# Substitutions in a minibinder against an Rpn family nuclease

The target was an Rpn family recombination-promoting nuclease/putative transposase from Bacillaceae.

Target sequence: MDFYGIDTAPIVGVEPTDLPVIDVNDSRMDFVFLLEDDSYLHIEFQTTFKISDLERFKLYDAALYDQKKRRIYTYVVYGADINEAEEFLDHGSIQYRAHAIYMKGYDGDVIFDRLAKKIHNRETLTDEEQLQLIFLPLMHTKKEREELATDVVELAHQIEDENQRFRLIGATVGIGDKFLADSYIKKCWRC

Starting minibinder: NREEDRYEQYQMYQAIKILLRLQEERGVNFSPLVLWFIRDFLRSKNPENRLFGIKLLKEFGRYFKGEEYEEIKELAKRVAEIERKER

Here is the predicted structure of the unmutated complex.
């Protein structure tokens, strides 16, 4: 599967993210998918970059491996304001890599309109189009982030297929929360 | 019943928690959207989703008021009666 630089075996299932995790800042992994080759695809969404984020993801992956004993491939999707992020930690006996994906190259308003037309025509979204909808709040937009995040959730709610609808509402709200919090903080420090 | 069904319910539960927290913190009115989600579960063809809708309404009911909420409570009562008859 090769969507937005994610180059892994096909997804065949999902893993609940309520596994015990060492709590450093946020006690919950964003998404964990079971792949066809019995490995995990771990995806995190970030609106900022801090090296402590990579250290947290390392701890998440270590805890997940301790419980499940499966290989883990971790990708971090960075919002459109992020130009560059570190992908590698070298702590000597521990080395950790998470592949960065940057949304700065995508026009969220164009993609939103394309997906909206398809959904309003009652068409089922492809796997790529589902990822586009999920990543959309992180892409470039002329809208306010809060407005885009809300618009994306409302668009997901219009999806005809019940299973796809519920899945995508959950995913898009989760990402919207990350944006809404960051946008609010950014607004306050300008005061 | 399958892991995917449970994952979808788990994701929606977390989504509703997020929306209601944002409503409290930011003053954005997400109540109509959350009630739409709960209604969708209550009307699902899958009986486990209908029962999940009842659980959502019970847990988050304190966040809602008004006629739409009362209508959804009546829908949940009808769903609960139907599920008991299938016993």

Every structure and outcome here was computed, and none was measured.

## Q14R and W36E

The binder's Gln14 hydrogen-bonded to target Arg28, and its Trp36 rested against target His157. Honestly, the Q14R/W36E mutant looked like a large improvement in the prediction, and it became the best design so far.

Arg14 hydrogen-bonded to the target's Thr17 and Met29 backbone. That may have helped, though it also sat near the like-charged Arg28, and Glu36 only grazed His157.

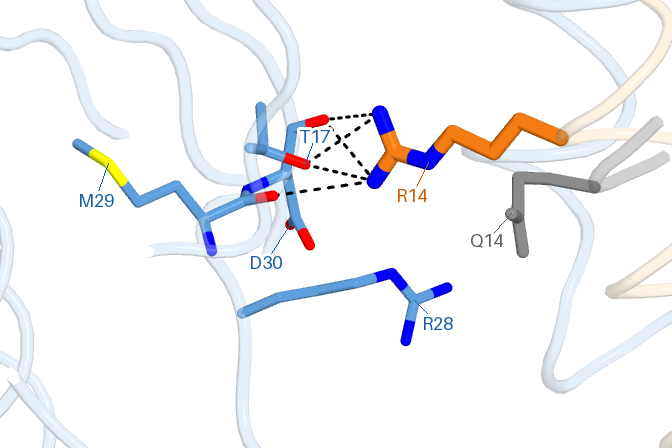
Q14R near target Thr17, Arg28 and Met29, with the old side chain gray, the new one orange and target residues blue. Only one of the repeated predictions is pictured each time, with dashes for its possible hydrogen bonds; some don't hold up in repeat predictions, and the text doesn't count them.

## E8I, Q11E and R26Y

Binder Glu8 and Arg26 formed salt bridges with target Arg167 and Asp182, respectively, while Gln11 brushed target Gly170. Modelled in complex, the E8I/Q11E/R26Y mutant was seemingly a stronger binder, and all three substitutions were carried forward.

Ile8 lay against target Asn163 and Phe166, and Tyr26 against target Ala181, Tyr184 and Ile185. The gain plausibly came from burying more nonpolar surface while binder Glu4 took over the Arg167 salt bridge.

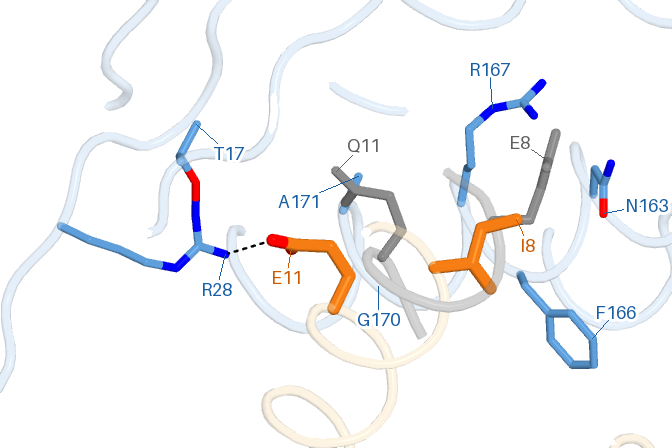
E8I and Q11E near target Asn163, Phe166, Arg167 and Gly170.

## Y26L, F37I and F41L

Three binder rings were replaced: Tyr26 by target Tyr184, Phe37 against target His157 and Ile169, and Phe41 against target Phe166. With Y26L/F37I/F41L, the binder was expected to bind less tightly.

Leu41 still reached Phe166, but Leu26 kept only Tyr184 and Ile37 hardly met Ile169. The smaller side chains probably covered the surface less well.

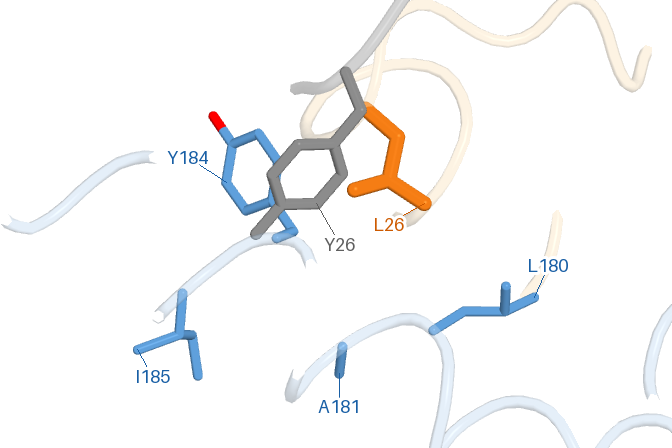
Y26L near target Ala181, Tyr184 and Ile185.

## Y7D, E11Y and F37L

Binder Tyr7 covered target Val14, Pro16 and Arg167, Glu11 skimmed target Gly170, and Phe37 spanned target His157 and Ile169. When Y7D/E11Y/F37L was tried, predicted binding dropped sharply.

Tyr11 found target Val14 and Phe31, but Asp7 sat near target Glu15 and Leu37 lost His157. Charge repulsion and lost packing may have outweighed the additions.

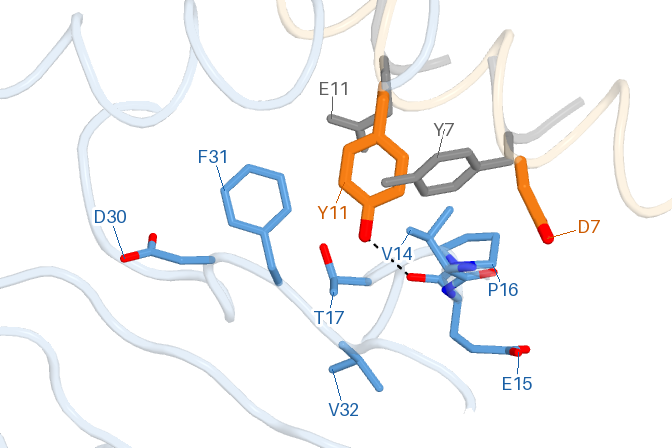
E11Y and Y7D near target Val14, Glu15 and Phe31.

## I8T, L22N and S44H

Binder Ile8 contacted target Asn163 and Phe166, Leu22 met target Leu180 and Ala181, and Ser44 hydrogen-bonded to target Glu162. The modelled I8T/L22N/S44H mutant looked like a big step backward.

Its placement was too uncertain to read contacts from. Trading two nonpolar side chains for polar ones could have contributed, as could losing the serine's bond.

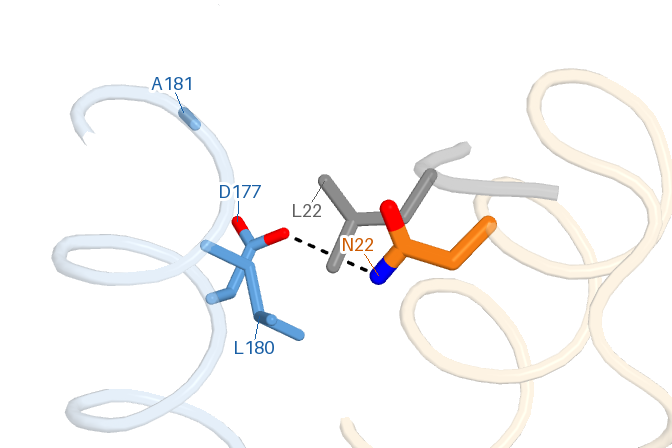
L22N near target Asp177, Leu180 and Ala181.

## E3A, V28F and F37T

Binder Glu3 had no lasting contact, Val28 touched target Tyr184, and Phe37 lay across target His157 and Ile169. In the computed complex, E3A/V28F/F37T was seemingly a far weaker binder.

Ala3 stayed unengaged, Phe28 met target Leu180, and Thr37 hydrogen-bonded to His157 but lost Ile169. A small polar group was probably a poor substitute for the ring.

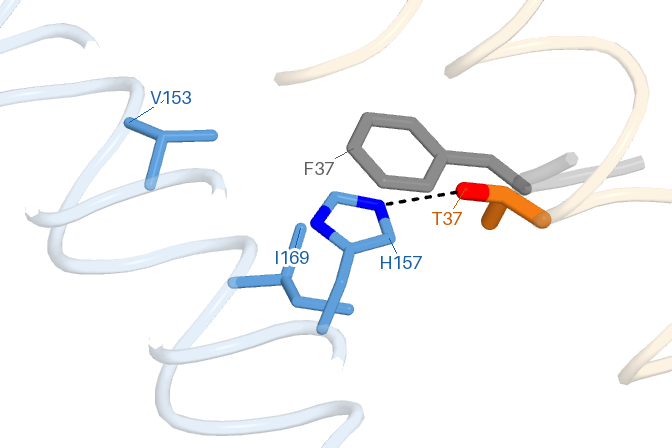
F37T near target His157 and Ile169.

## I18P, L22F and K45R

Binder Ile18 leaned on target Val173 and Asp177, Leu22 on target Leu180 and Ala181, and Lys45 grazed target Glu162. With I18P/L22F/K45R, the binder was expected to bind much less tightly.

No reliable arrangement emerged. Proline lacks the backbone hydrogen a helix needs, so Pro18 may have distorted the binder's first helix.

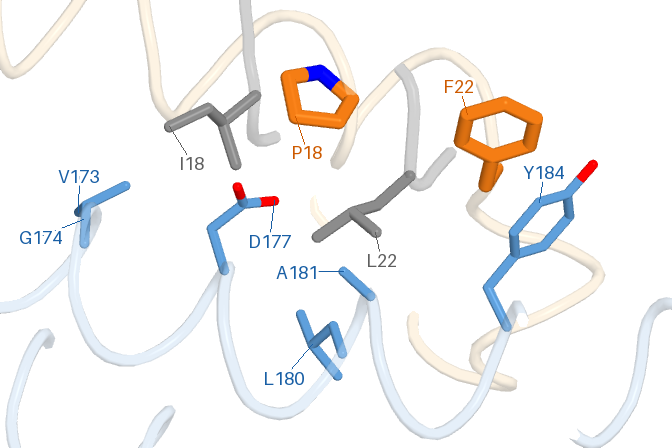
L22F and I18P near target Val173, Asp177 and Leu180.

## R14K, R21P and E36R

Binder Arg14 sat near target Arg28, Arg21 formed a salt bridge with target Asp177, and Glu36 brushed target His157. R14K/R21P/E36R sent binding steeply down, per the model.

The binder could not be placed with confidence. Pro21 was the likeliest culprit, removing a salt bridge and putting a helix breaker in its place.

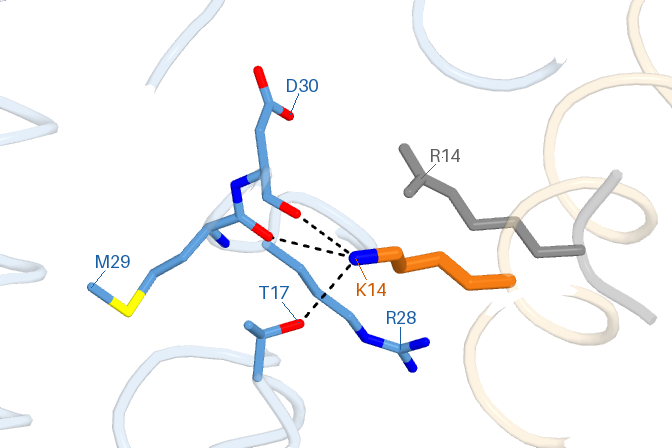
R14K near target Thr17, Arg28 and Asp30.

## E11L, L33M and S44H

Binder Glu11 and Leu33 just reached target Gly170 and Val153, respectively, and Ser44 bonded to target Glu162. Honestly, the E11L/L33M/S44H mutant looked like a major setback in the prediction.

There were no trustworthy contacts to explain it. Both mutants carrying His44 fared badly, which cast suspicion on it without isolating it.

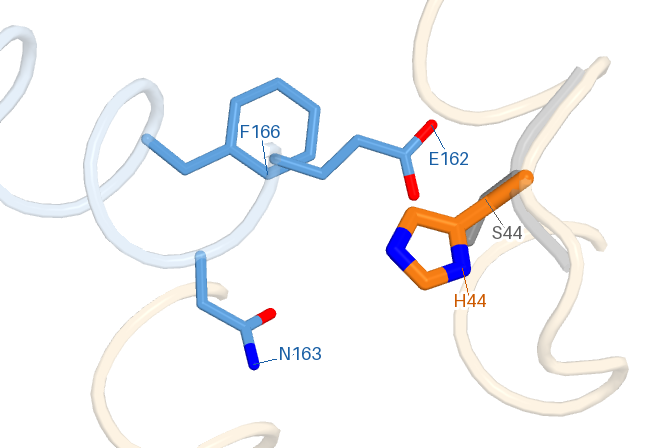
S44H near target Glu162, Asn163 and Phe166.

## E3G, E4M and Y7W

Binder Glu3 was unengaged, Glu4 bonded to target Asn163 and Arg167, and Tyr7 covered target Val14, Pro16 and Arg167. Modelled with the target, E3G/E4M/Y7W was seemingly a weaker binder.

Trp7 kept the tyrosine's partners, but neither Gly3 nor Met4 held a contact. The lost Glu4 salt bridge, or glycine loosening the helix, could explain the decline.

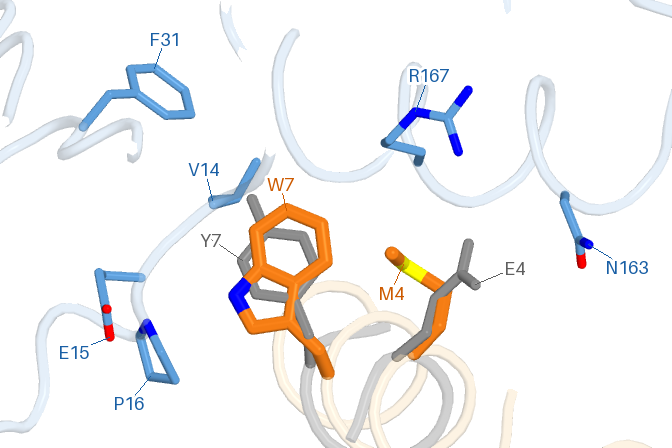
Y7W and E4M near target Val14, Pro16 and Arg167.

## R14S, A15W and I18W

Binder Arg14 neighboured target Arg28, while Ala15 and Ile18 both pressed against target Val173. With R14S/A15W/I18W, binding was expected to be far weaker.

The complex had no dependable geometry. Two tryptophans were probably too bulky where the helices approached closely.

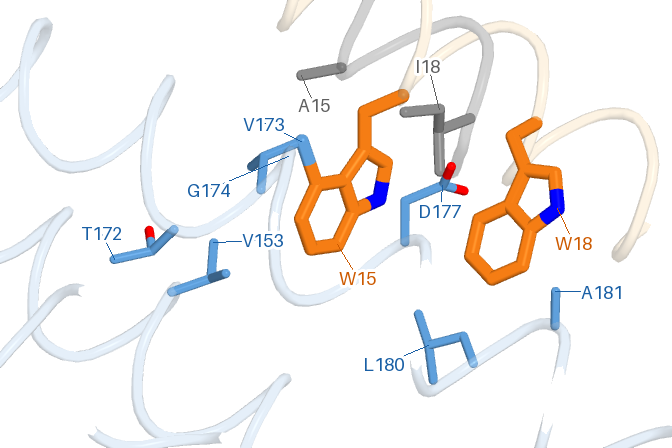
A15W and I18W near target Val173, Gly174 and Asp177.

## E11K, R21Y and E36Q

Binder Arg21 paired with target Asp177, while Glu11 and Glu36 lightly touched target Gly170 and His157, respectively. When E11K/R21Y/E36Q was tried, predicted binding plunged.

The binder's position became uncertain. Tyrosine could not replace the salt bridge, and Lys11 may have been repelled by target Arg28.

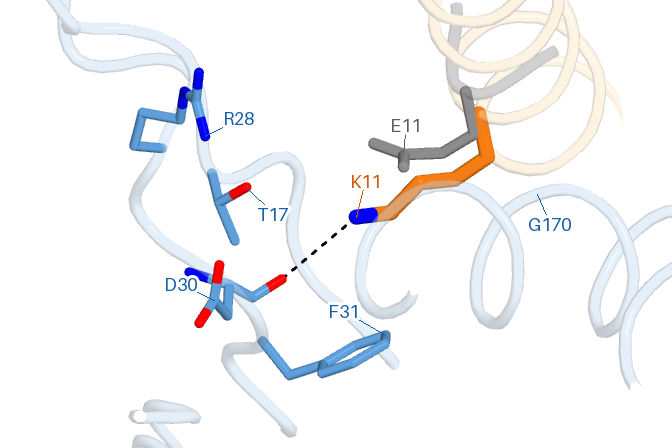
E11K near target Arg28, Asp30 and Gly170.

## R14W and L22Y

Binder Arg14 lay beside target Arg28, and Leu22 against target Leu180 and Ala181. The R14W/L22Y mutant looked like a wash in the model and was not kept.

Trp14 removed the like-charge pairing, and Tyr22 added hydrogen bonds to the target's Asp177 and Ala181 backbone. Losses elsewhere perhaps cancelled this: binder Tyr10 let go of Arg28, and binder Tyr26 of Ala181.

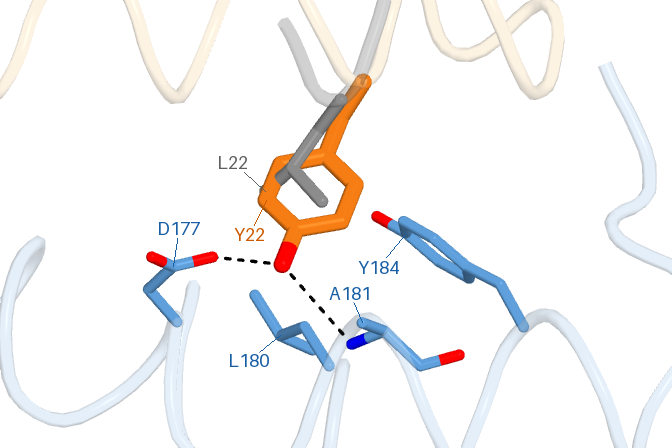
L22Y near target Asp177, Ala181 and Tyr184.

## Y7R and I8T

Binder Tyr7 rested on target Val14, Pro16 and Arg167, and Ile8 on target Asn163 and Phe166. The modelled Y7R/I8T mutant was seemingly a weaker binder.

Arg7 only hydrogen-bonded to the Val14 backbone, and Thr8 kept just Phe166, suggesting that this patch preferred broader nonpolar cover.

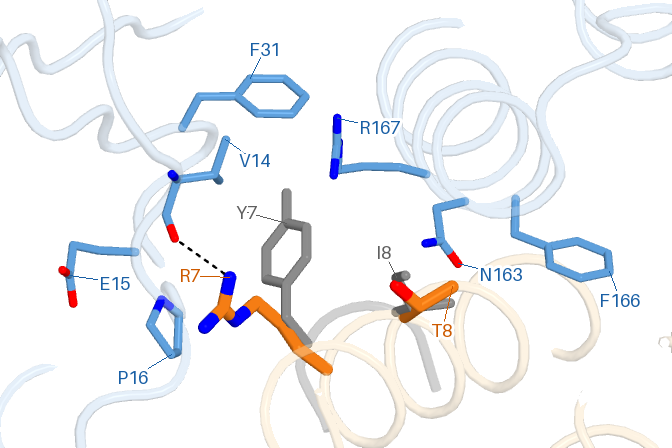
Y7R and I8T near target Val14, Pro16 and Phe166.

## Y10R, L22Q and N49Y

Binder Tyr10 contacted target Asp18 and Arg28, Leu22 met target Leu180 and Ala181, and Asn49 hydrogen-bonded to target Glu162. With Y10R/L22Q/N49Y, the binder was expected to bind more tightly, making this the best design so far.

Gln22 hydrogen-bonded to target Asp177 while retaining Leu180. Tyr49 settled against target Glu162 and Phe166 and bonded to target Asn163. These seemed likelier contributors than Arg10, which only grazed target Pro16, though none was tested alone.

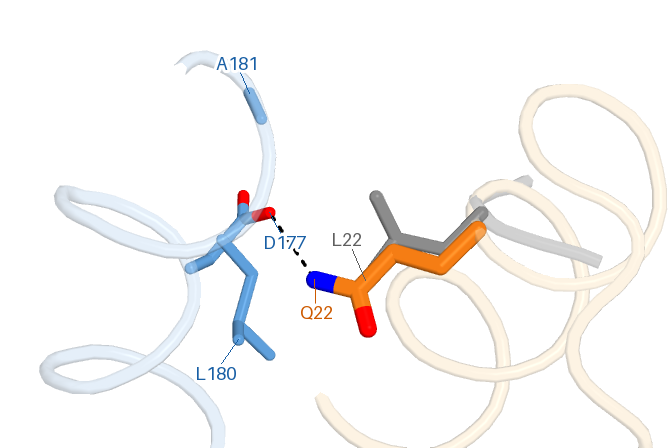
L22Q near target Asp177, Leu180 and Ala181.

## F37Y, F41L and S44Y

Binder Phe37 touched target His157 and Ile169, Phe41 met target Phe166, and Ser44 bonded to target Glu162. With F37Y/F41L/S44Y, binding fell a long way, per the model.

No convincing placement was found. The added hydroxyl at 37 or bulk at 44 may have crowded the interface.

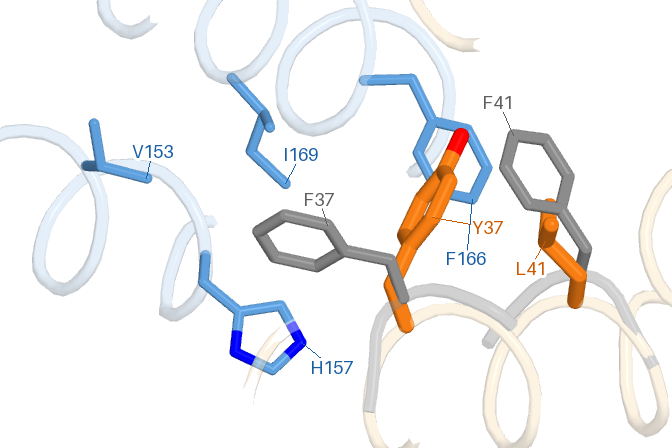
F37Y and F41L, laid onto the earlier design's pose, near target His157, Phe166 and Ile169.

## R10F, F37L and F41Y

Binder Arg10 skimmed target Pro16, while Phe37 and Phe41 together covered target His157, Ile169 and Phe166. Honestly, the computed R10F/F37L/F41Y mutant looked like a large step backward.

Phe10 scarcely reached target Arg28, and Tyr41 kept Phe166. Leu37 again lost His157, hinting that the missing ring mattered.

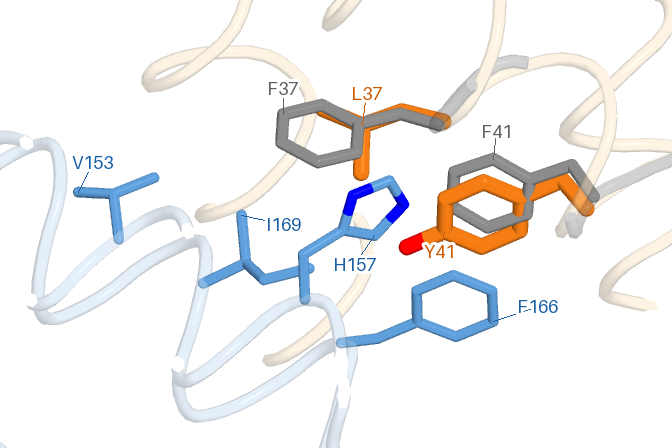
F37L and F41Y near target His157, Phe166 and Ile169.

## Y26R, E36K and R62P

Binder Tyr26 lay against target Tyr184 and Glu36 against target His157, while Arg62 had no stable partner. Modelled in complex, Y26R/E36K/R62P was seemingly no different as a binder and was not kept.

Lys36 retained His157, and Pro62 stayed unengaged. Salt bridges formed from binder Arg26 to target Glu146 and from binder Arg10 to target Asp18, perhaps offsetting packing lost at target Tyr184 and Val14.

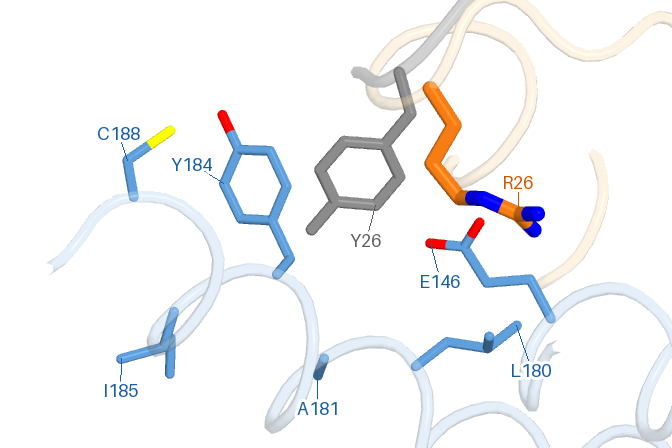
Y26R near target Glu146, Leu180 and Tyr184.

## The best design and what the target wants

The overall best carried E8I, Y10R, Q11E, Q14R, L22Q, R26Y, W36E and N49Y. It was predicted to bind far better than the start, with a confidently modelled interface.

Final sequence: NREEDRYIQREMYRAIKILLRQQEEYGVNFSPLVLEFIRDFLRSKNPEYRLFGIKLLKEFGRYFKGEEYEEIKELAKRVAEIERKER

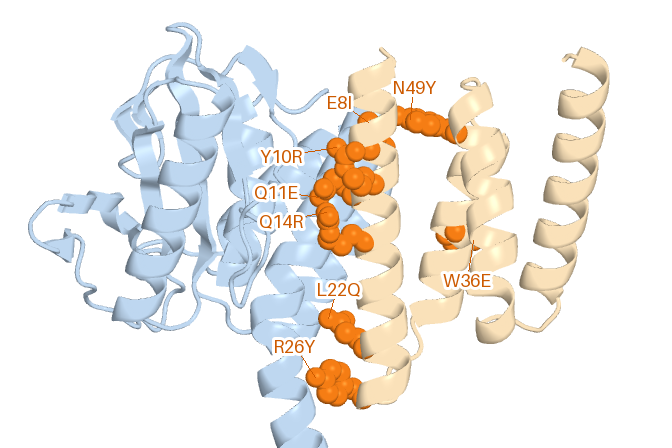
The whole final complex, with the target pale blue, the binder pale orange and side chains that differ from the start as orange spheres.

Substitutions always came in groups, so preferences at single positions are inferences. The predictions favored nonpolar cover for target Phe166 and Ile169, supplied by binder Ile8, Met12, Phe37, Phe41 and Tyr49. Every mutant replacing Phe37 did worse. They also favored a ring at binder position 7 against target Val14 and Pro16, and a small Ala15 with aliphatic Ile18 and Leu19 against target Val173.

Around that core, the favored design matched binder acids Glu4, Glu11 and Asp40 to target Arg167, Arg28 and Arg165, respectively. Binder Arg21 and Gln22 engaged target Asp177, and the small Ser44 bonded to target Glu162. Binder positions 14, 22, 26 and 36 accepted quite different side chains in some combinations.

The predictions argued against prolines in the first helix, bulky rings at binder positions 15, 18 and 44, shrinking Phe37, and giving up the salt bridges to target Arg167 or Asp177.